# Side-chain replacements at a nanobody–nuclease domain interface

The starting design was a 115-residue nanobody that met its target, a Phage-Barnase-EndoU-ColicinE5/D-RelE like nuclease 3 domain-containing protein, with all three complementarity-determining regions (CDRs). All structures and binding effects described here were computed, not measured, and may be mistaken.

Target sequence: MKYNVKISQKIKEIVGLETSATDILIHEENLEKHMLKSRHQNMIKYIPDITDILNAPDYIGQNKNVKTESFEVIKVLADNVLVAVKLDKKNNYFFVASVYDVTNSKLNHMKRNGRIKPFDKTMDK

Starting nanobody: QLQLVESGGGLVQAGGSMRLSCAASRNIRYYDMGWHRQAPGKQRELVAKILLDSTNYADSVKGRFTISRDNTKNTVYLQMNSLKVEDTAVYYCAAYSHSRNRYYWGQGTQVTVSS

In silico complex, binder last:
């Protein structure tokens, strides 16, 4: 199944998106295929939750090693669920590139090194 | 919003068979889907669940009931064989939302097994 989620205005402001694109494509079959290739198959159960995670994450950040415009969100559930979002430069839309878990130790490291920050606190500013 | 509608319930004699269907309003391939039941005066209990190709059954129905799905029809099935009077209950289709930590429920379908 394919569908779109709108990027919230707050996310656009926090990550400084340059493109006018406002929709994130979720292509579930392509995402599943990528997750299997990347050994994230234990996280397939969270594919139905992607819309809720994108709309109300606990943390937001960017991976500076990604070559295109991108951001990531983390929702703390039974797992720490990271949803990675990237710009398709050729077609000028965002898409969910991967879903994977983050250990509590890695999450704390990402917070300490400034890679991610709390989403609710940034909305309050 | 995920919506679930059960069908196929009714009256059946003990030893008989019945198939329940649950039509979903969207693709259910990645949902943790299940059947639960509630007999009069008892708590709702899990009967069977399915996620991708993995299935699990309550001990009381193992070997008699089979959960399956057709992703092209967005439908989950419960095949019930060798029915017993104690299988009499309202049967509910369910999908679990991990982000909301709760179930989406159907309205239920009555199964009555007569001796």
């Amino acid at each position: 199944m394919k569908y779109n989620v709108k990027i919230s205005q707050k996310i656009k402001e926090i990550v400084g998106l340059e493109t006018s694109a406002t929709d994130i494509l979720i292509h579930e079959e392509n995402l599943e295929k990528h997750m299997l290739k990347s050994r994230h198959q234990n996280m397939i159960k969270y594919i139905p939750d992607i819309t809720d995670i994108l709309n109300a994450p606990d943390y937001i950040g960017q991976n500076k090693n990604v070559k295109t415009e991108s951001f990531e969100v983390i929702k703390v559930l039974a797992d720490n669920v990271l949803v990675a979002v990237k710009l398709d430069k050729k077609n000028n839309y965002f898409f969910v590139a991967s879903v994977y878990d983050v250990t509590n130790s890695k999450l704390n490291h990402m917070k300490r090194n400034g890679r991610i920050k709390p989403f609710d606190k940034t909305m309050d500013k | 919003q995920l919506q679930l509608v059960e069908s196929g319930g009714g009256l059946v004699q003990a030893g008989g068979s019945m198939r329940l269907s649950c039509a979903a309003s969207r693709n259910i391939r990645y949902y943790d889907m299940g059947w639960h039941r509630q007999a009069p005066g008892k708590q709702r209990e899990l009967v069977a669940k399915i996620l991708l190709d993995s299935t699990n059954y309550a001990d009381s129905v193992k070997g008699r009931f089979t959960i399956s799905r057709d992703n092209t029809k967005n439908t989950v099935y419960l095949q019930m064989n060798s029915l017993k009077v104690e299988d009499t209950a309202v049967y509910y289709c369910a999908a679990y939302s991990h982000s909301r930590n709760r179930y989406y429920w159907g309205q239920g379908t009555q199964v009555t097994v007569s001796s």

Numbering runs sequentially along each chain and follows no antibody scheme. In CDR1, R29 formed a salt bridge with target E32, Y30 lay against target E28, E32, I44, I47 and P48, and Y31 also rested on that proline. L52 of CDR2 touched target I44. In CDR3, H98 leaned on target K45 and Y46, S99 hydrogen-bonded to target D49 and D52, and R100 paired with the latter aspartate. Each mutant was built from, and compared with, the best design so far, termed the template.

## 1. L51M

The CDR2 replacement L51M greatly reduced predicted binding. The leucine had only grazed target K45, yet the mutant could not be placed reliably on the target. So slight a contact did not explain so large a loss.

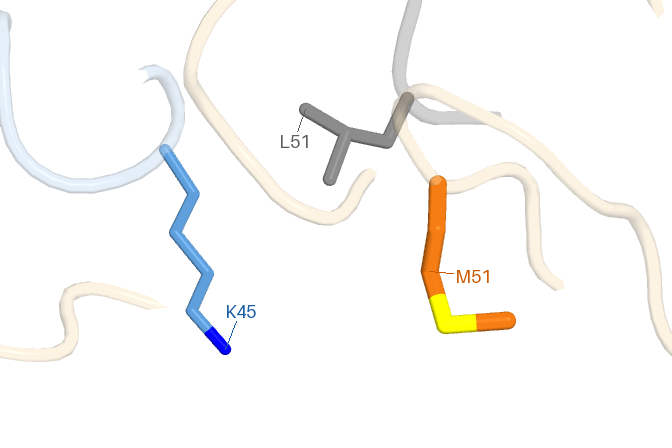
L51M beside target K45, with the old side chain in gray, the new one in orange and the target in blue. Only one of the repeated predictions is pictured each time, with dashes for its possible hydrogen bonds; only those that persist from model to model count as bonds in the text.

## 2. Y31D

With Y31D in CDR1, predicted binding was essentially unchanged, and the template was retained. Aspartate rested on target P48 as tyrosine had, suggesting that this contact did not require an aromatic ring.

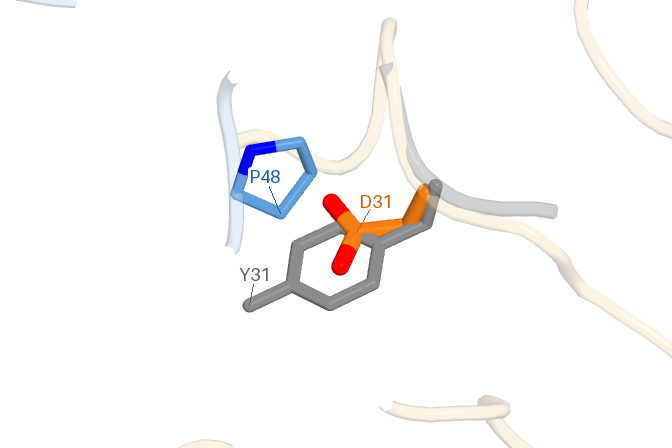
Y31D next to target P48.

## 3. S99L and Y103T

The CDR3 mutant combining S99L and Y103T came out far behind in the prediction. S99 had hydrogen-bonded to target D49 and D52, whereas Y103 had made no lasting contact. Leucine lacks the serine hydroxyl, but no dependable binding geometry emerged, and the loss could not be assigned to either replacement.

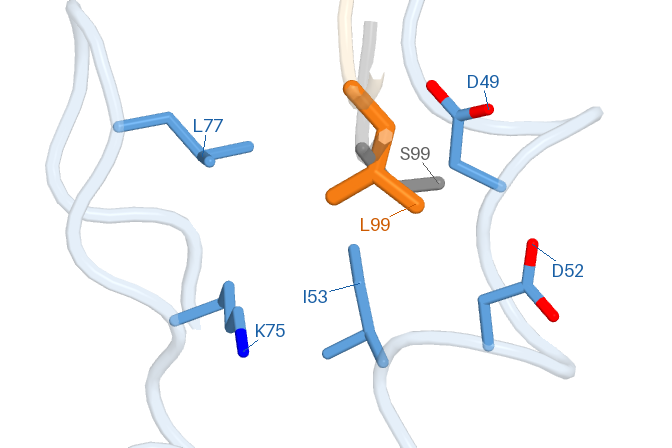
S99L among target D49, D52, I53, K75 and L77.

## 4. S97D

Predicted binding was much weaker after S97D in CDR3. The serine had sat just within reach of target D49, and the mutant's position on the target was uncertain. Repulsion between neighbouring carboxylates was a plausible cause.

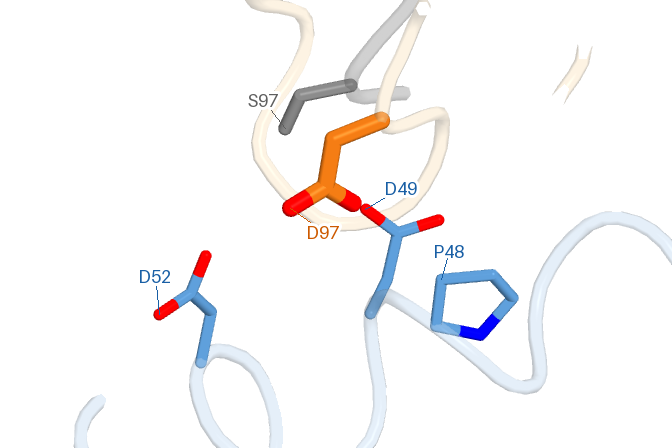
S97D laid onto the template's pose, near target P48, D49 and D52.

## 5. R29K and Y31V

Together, R29K and Y31V in CDR1 improved predicted binding, and this mutant became the template. The arginine's salt bridge to target E32 gave way to a lysine that only brushed target E29 and E32, while valine kept the contact with target P48. Lysine preserved a positive charge near the glutamates, and a compact nonpolar side chain suits a proline ring. Still, the contacts did not explain the gain, and neither replacement was tested alone.

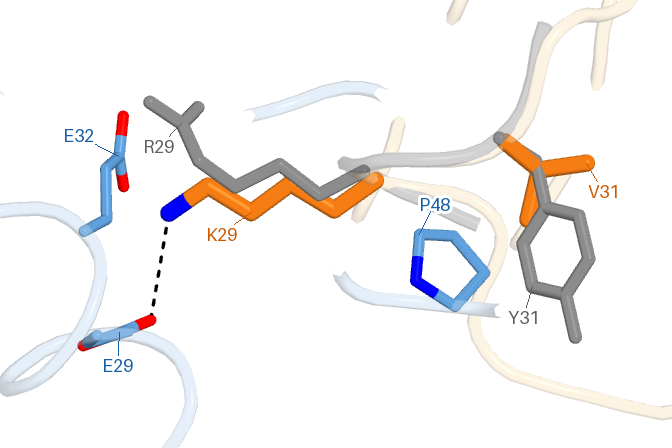
R29K and Y31V with target E29, E32 and P48.

## 6. K29D

The CDR1 charge reversal K29D put the mutant far behind the new template in the prediction. Where lysine had lightly touched target E29 and E32, aspartate brought a negative charge close to target E28 and E29. This acidic patch probably repelled it.

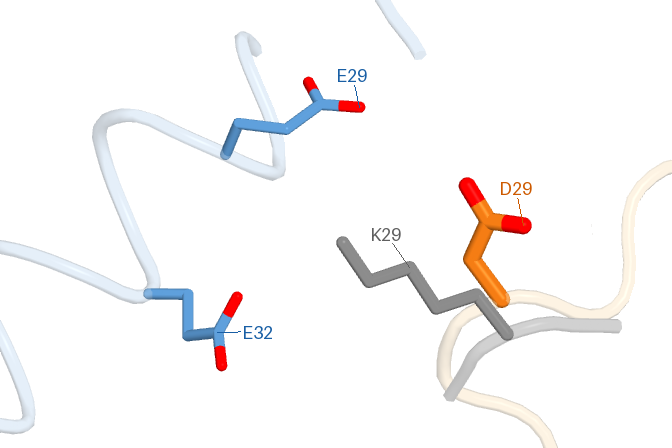
K29D facing target E29 and E32.

## 7. V31Y and S99L

Pairing the CDR1 reversion V31Y with S99L in CDR3 reduced predicted binding. Tyrosine, like valine, lay on target P48. Leucine kept the backbone hydrogen bond to target D49 and touched target D49, D52, K75 and L77, but the serine's side-chain hydrogen bonds were gone. Broader contact thus brought no net benefit here, although either replacement could have caused the decline.

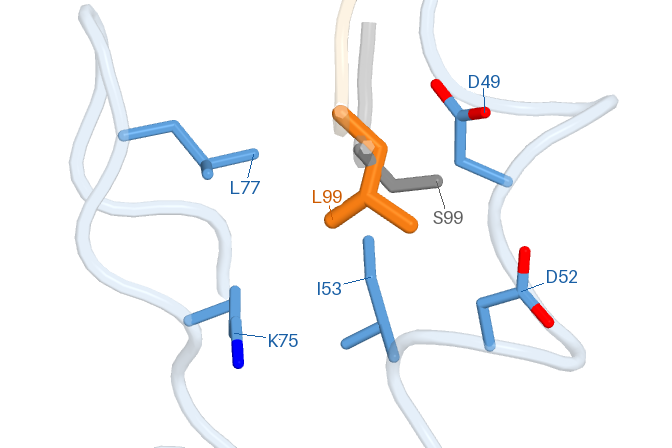
S99L with target D49, D52, I53, K75 and L77.

## 8. Y30Q

Y30Q, in CDR1, weakened predicted binding sharply. The tyrosine had hydrogen-bonded to target E32 and covered a surface that included target I44, I47 and P48; with glutamine, no trustworthy arrangement of the complex was found. A polar amide was presumably a poor partner for those nonpolar residues.

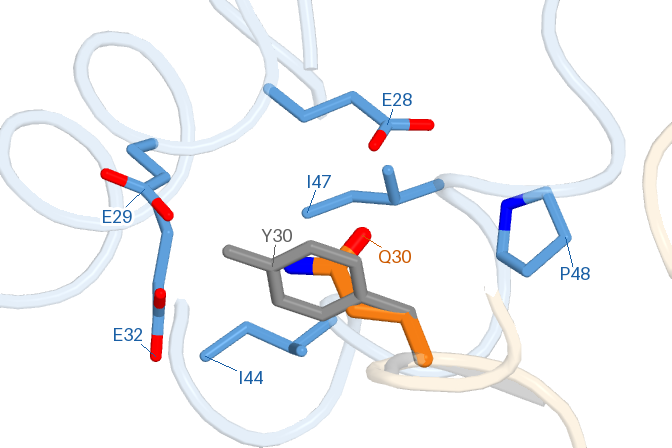
Y30Q superimposed on the template's pose, with target E28, E32, I44, I47 and P48.

## 9. Y30R and S99T

The mutant carrying Y30R in CDR1 and S99T in CDR3 fell far behind in the prediction. Arginine retained the tyrosine's packing partners and formed salt bridges with target E28 and E32. Threonine touched target D49, D52 and I53, keeping a hydrogen bond to D52 but losing those to D49. Binder H98 also traded packing on target K45 for D49. Placing a charge over nonpolar surface may have cost more than the salt bridges returned, but the two replacements could not be separated.

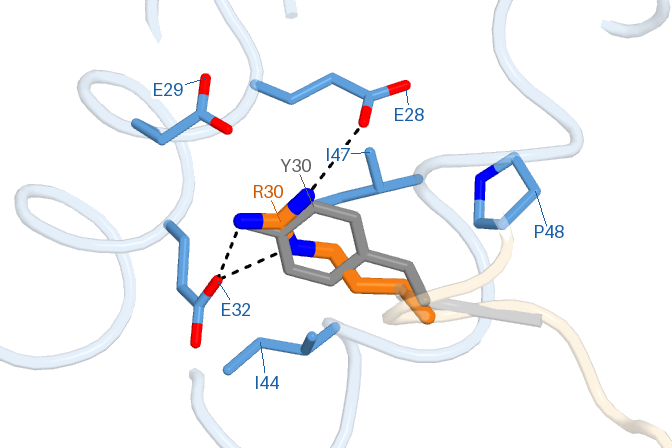
Y30R amid target E28, E32, I44, I47 and P48.

## 10. S97D

Repeated on the template bearing K29 and V31, S97D again left predicted binding much weaker. In place of the serine's glancing contact, the model showed a carboxylate close to target D49, and binder S99 lost its backbone hydrogen bond to that residue. This supported the earlier inference of repulsion.

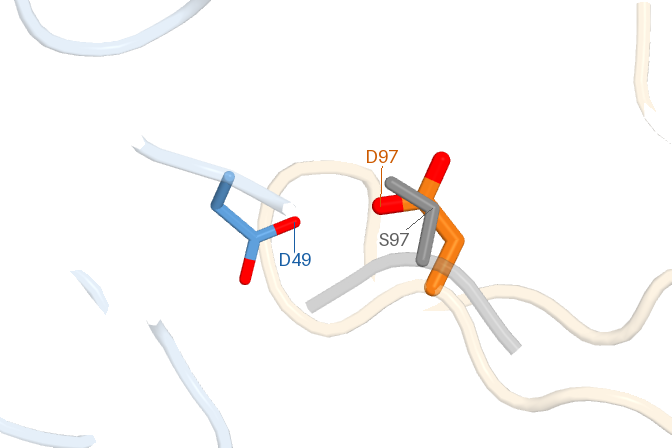
S97D beside target D49.

## 11. L52I

The CDR2 replacement L52I made no appreciable difference to predicted binding and was not kept. Isoleucine settled against target I44, which leucine had only skimmed in this template. Either aliphatic isomer appeared adequate.

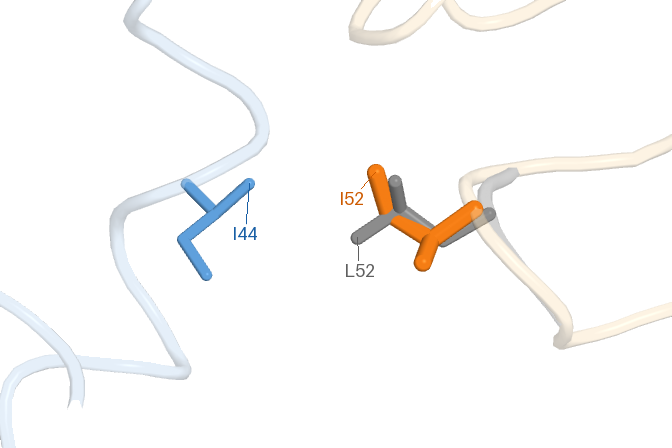
L52I against target I44.

## 12. N56D

N56D, also in CDR2, came out about level in the prediction, so the template stood. Neither residue made steady contact with the target, which probably explained why an added negative charge was tolerated here.

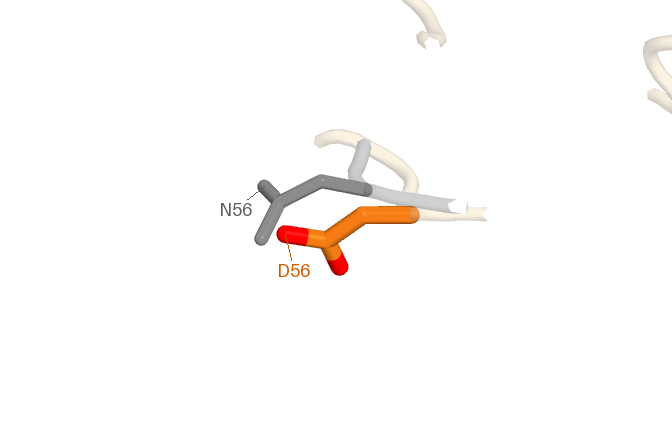
N56D, with no target residue near enough to be drawn.

## 13. N27Q and K29S

Predicted binding was reduced when N27Q and K29S were combined in CDR1. Glutamine kept the asparagine's contact with target M1 and added a hydrogen bond to its backbone, while serine lost the lysine's light contacts with target E29 and E32. Removing a positive charge near these acids may have outweighed the new bond, though neither effect was isolated.

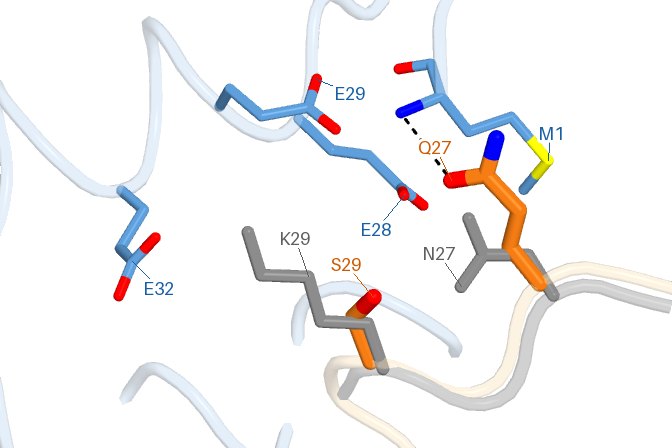
N27Q and K29S with target M1, E28, E29 and E32.

## 14. Y30V

The CDR1 mutant Y30V came out ahead in the prediction and was adopted as the template. Valine gave up the tyrosine's contact with target E28 and its hydrogen bond to target E32, but still nestled against target E32, I44, I47 and P48. Meanwhile, binder R26 gained contact with target M1 and a salt bridge with target E28, and binder K29 settled onto target E32. The smaller side chain seemed to preserve the nonpolar contact while letting its basic neighbours reach the glutamates.

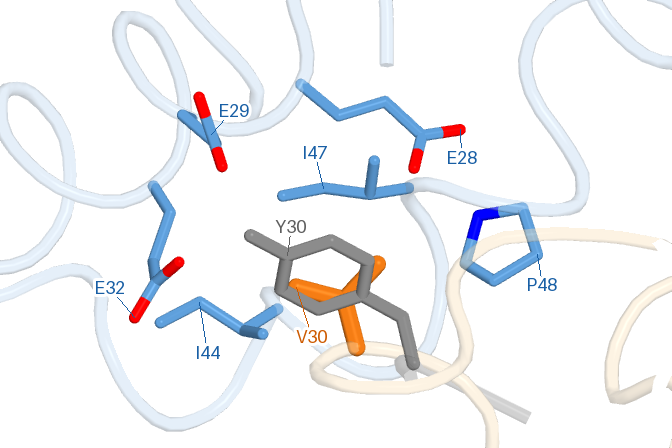
Y30V surrounded by target E28, E32, I44, I47 and P48.

## 15. R26Y

A large drop in predicted binding followed R26Y in CDR1. The arginine had lain against target M1 and paired with target E28, whereas the mutant had no well-defined placement. Tyrosine offers bulk but no positive charge, so the missing salt bridge was a likely cause.

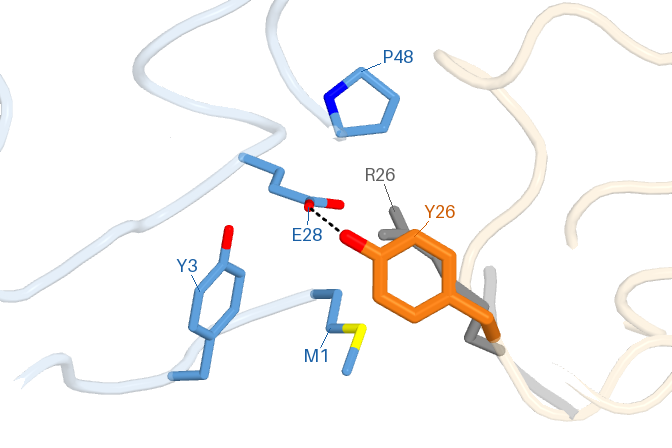
R26Y near target M1, Y3, E28 and P48.

## 16. R26N

At the same position, R26N also made predicted binding far weaker. Short, neutral asparagine could not reproduce the arginine's ion pair with target E28, and the complex was again poorly defined. Similar losses with two dissimilar side chains suggested that charge and reach mattered here.

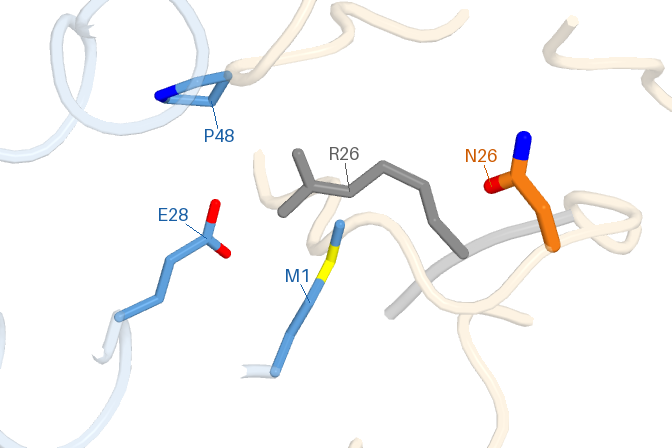
R26N laid onto the template's pose, beside target M1, E28 and P48.

## 17. S99V

Predicted binding was stronger with S99V in CDR3, and the replacement was carried forward. The serine's hydrogen bonds to target D49 and D52 disappeared, as did the backbone bond between binder H98 and target D49. Valine instead fitted against target D49, I53 and L77, and this more hydrophobic contact apparently outweighed the lost bonds. Leucine may have been too large and threonine too polar, but both had been tested only alongside other replacements.

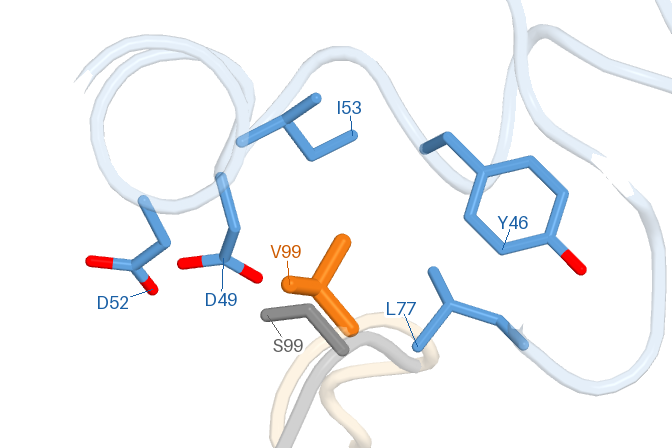
S99V among target Y46, D49, D52, I53 and L77.

## 18. H98E

H98E, in CDR3, greatly reduced predicted binding. Glutamate lay against target K45 and Y46 as histidine had, and both it and binder V99 gained backbone hydrogen bonds to target D49. These contacts did not account for the loss; an extra negative charge near the target's aspartates was one possible reason.

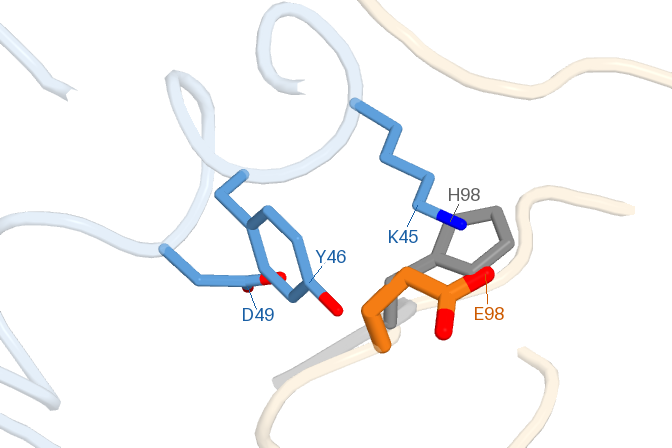
H98E with target K45, Y46 and D49.

## The final design and the target's preferences

The best design overall was mutant 17, which carried R29K, Y30V, Y31V and S99V and came out far ahead of the starting nanobody in the prediction.

Final nanobody: QLQLVESGGGLVQAGGSMRLSCAASRNIKVVDMGWHRQAPGKQRELVAKILLDSTNYADSVKGRFTISRDNTKNTVYLQMNSLKVEDTAVYYCAAYSHVRNRYYWGQGTQVTVSS

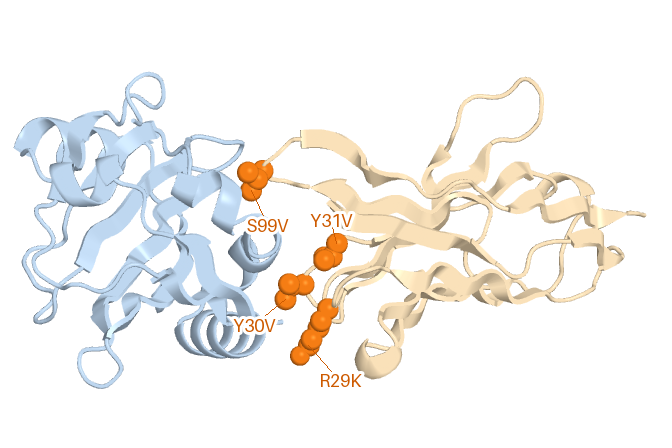
The final complex, with the target in pale blue, the binder in pale orange and the side chains that differ from the start as orange spheres.

The final interface, modelled with confidence, rested mainly on CDR1 and CDR3. In CDR1, the predictions favored basic residues beside compact nonpolar ones. Binder R26 and K29 formed salt bridges with target E28 and E32 respectively, while V30 covered target I44, I47 and P48. Binder position 31, on target P48, was more permissive.

In CDR3, they favored a small neutral serine at 97, hydrogen-bonded to target D49, histidine at 98 against target K45 and Y46, and a small branched hydrophobe at 99 against target I53 and L77. Binder R100 paired with target D52 but was never varied. In CDR2, leucine was preferred to methionine at 51, beside target K45, while 52 accepted leucine or isoleucine.

The predictions disfavored acidic side chains at binder positions 29, 97 and 98, the loss of R26, and glutamine or possibly arginine at 30. Extra hydrogen bonds and salt bridges were no guarantee of improvement. Overall, they favored a binder that covered the target's nonpolar patches with small hydrophobic side chains and met the surrounding acids with positive charge.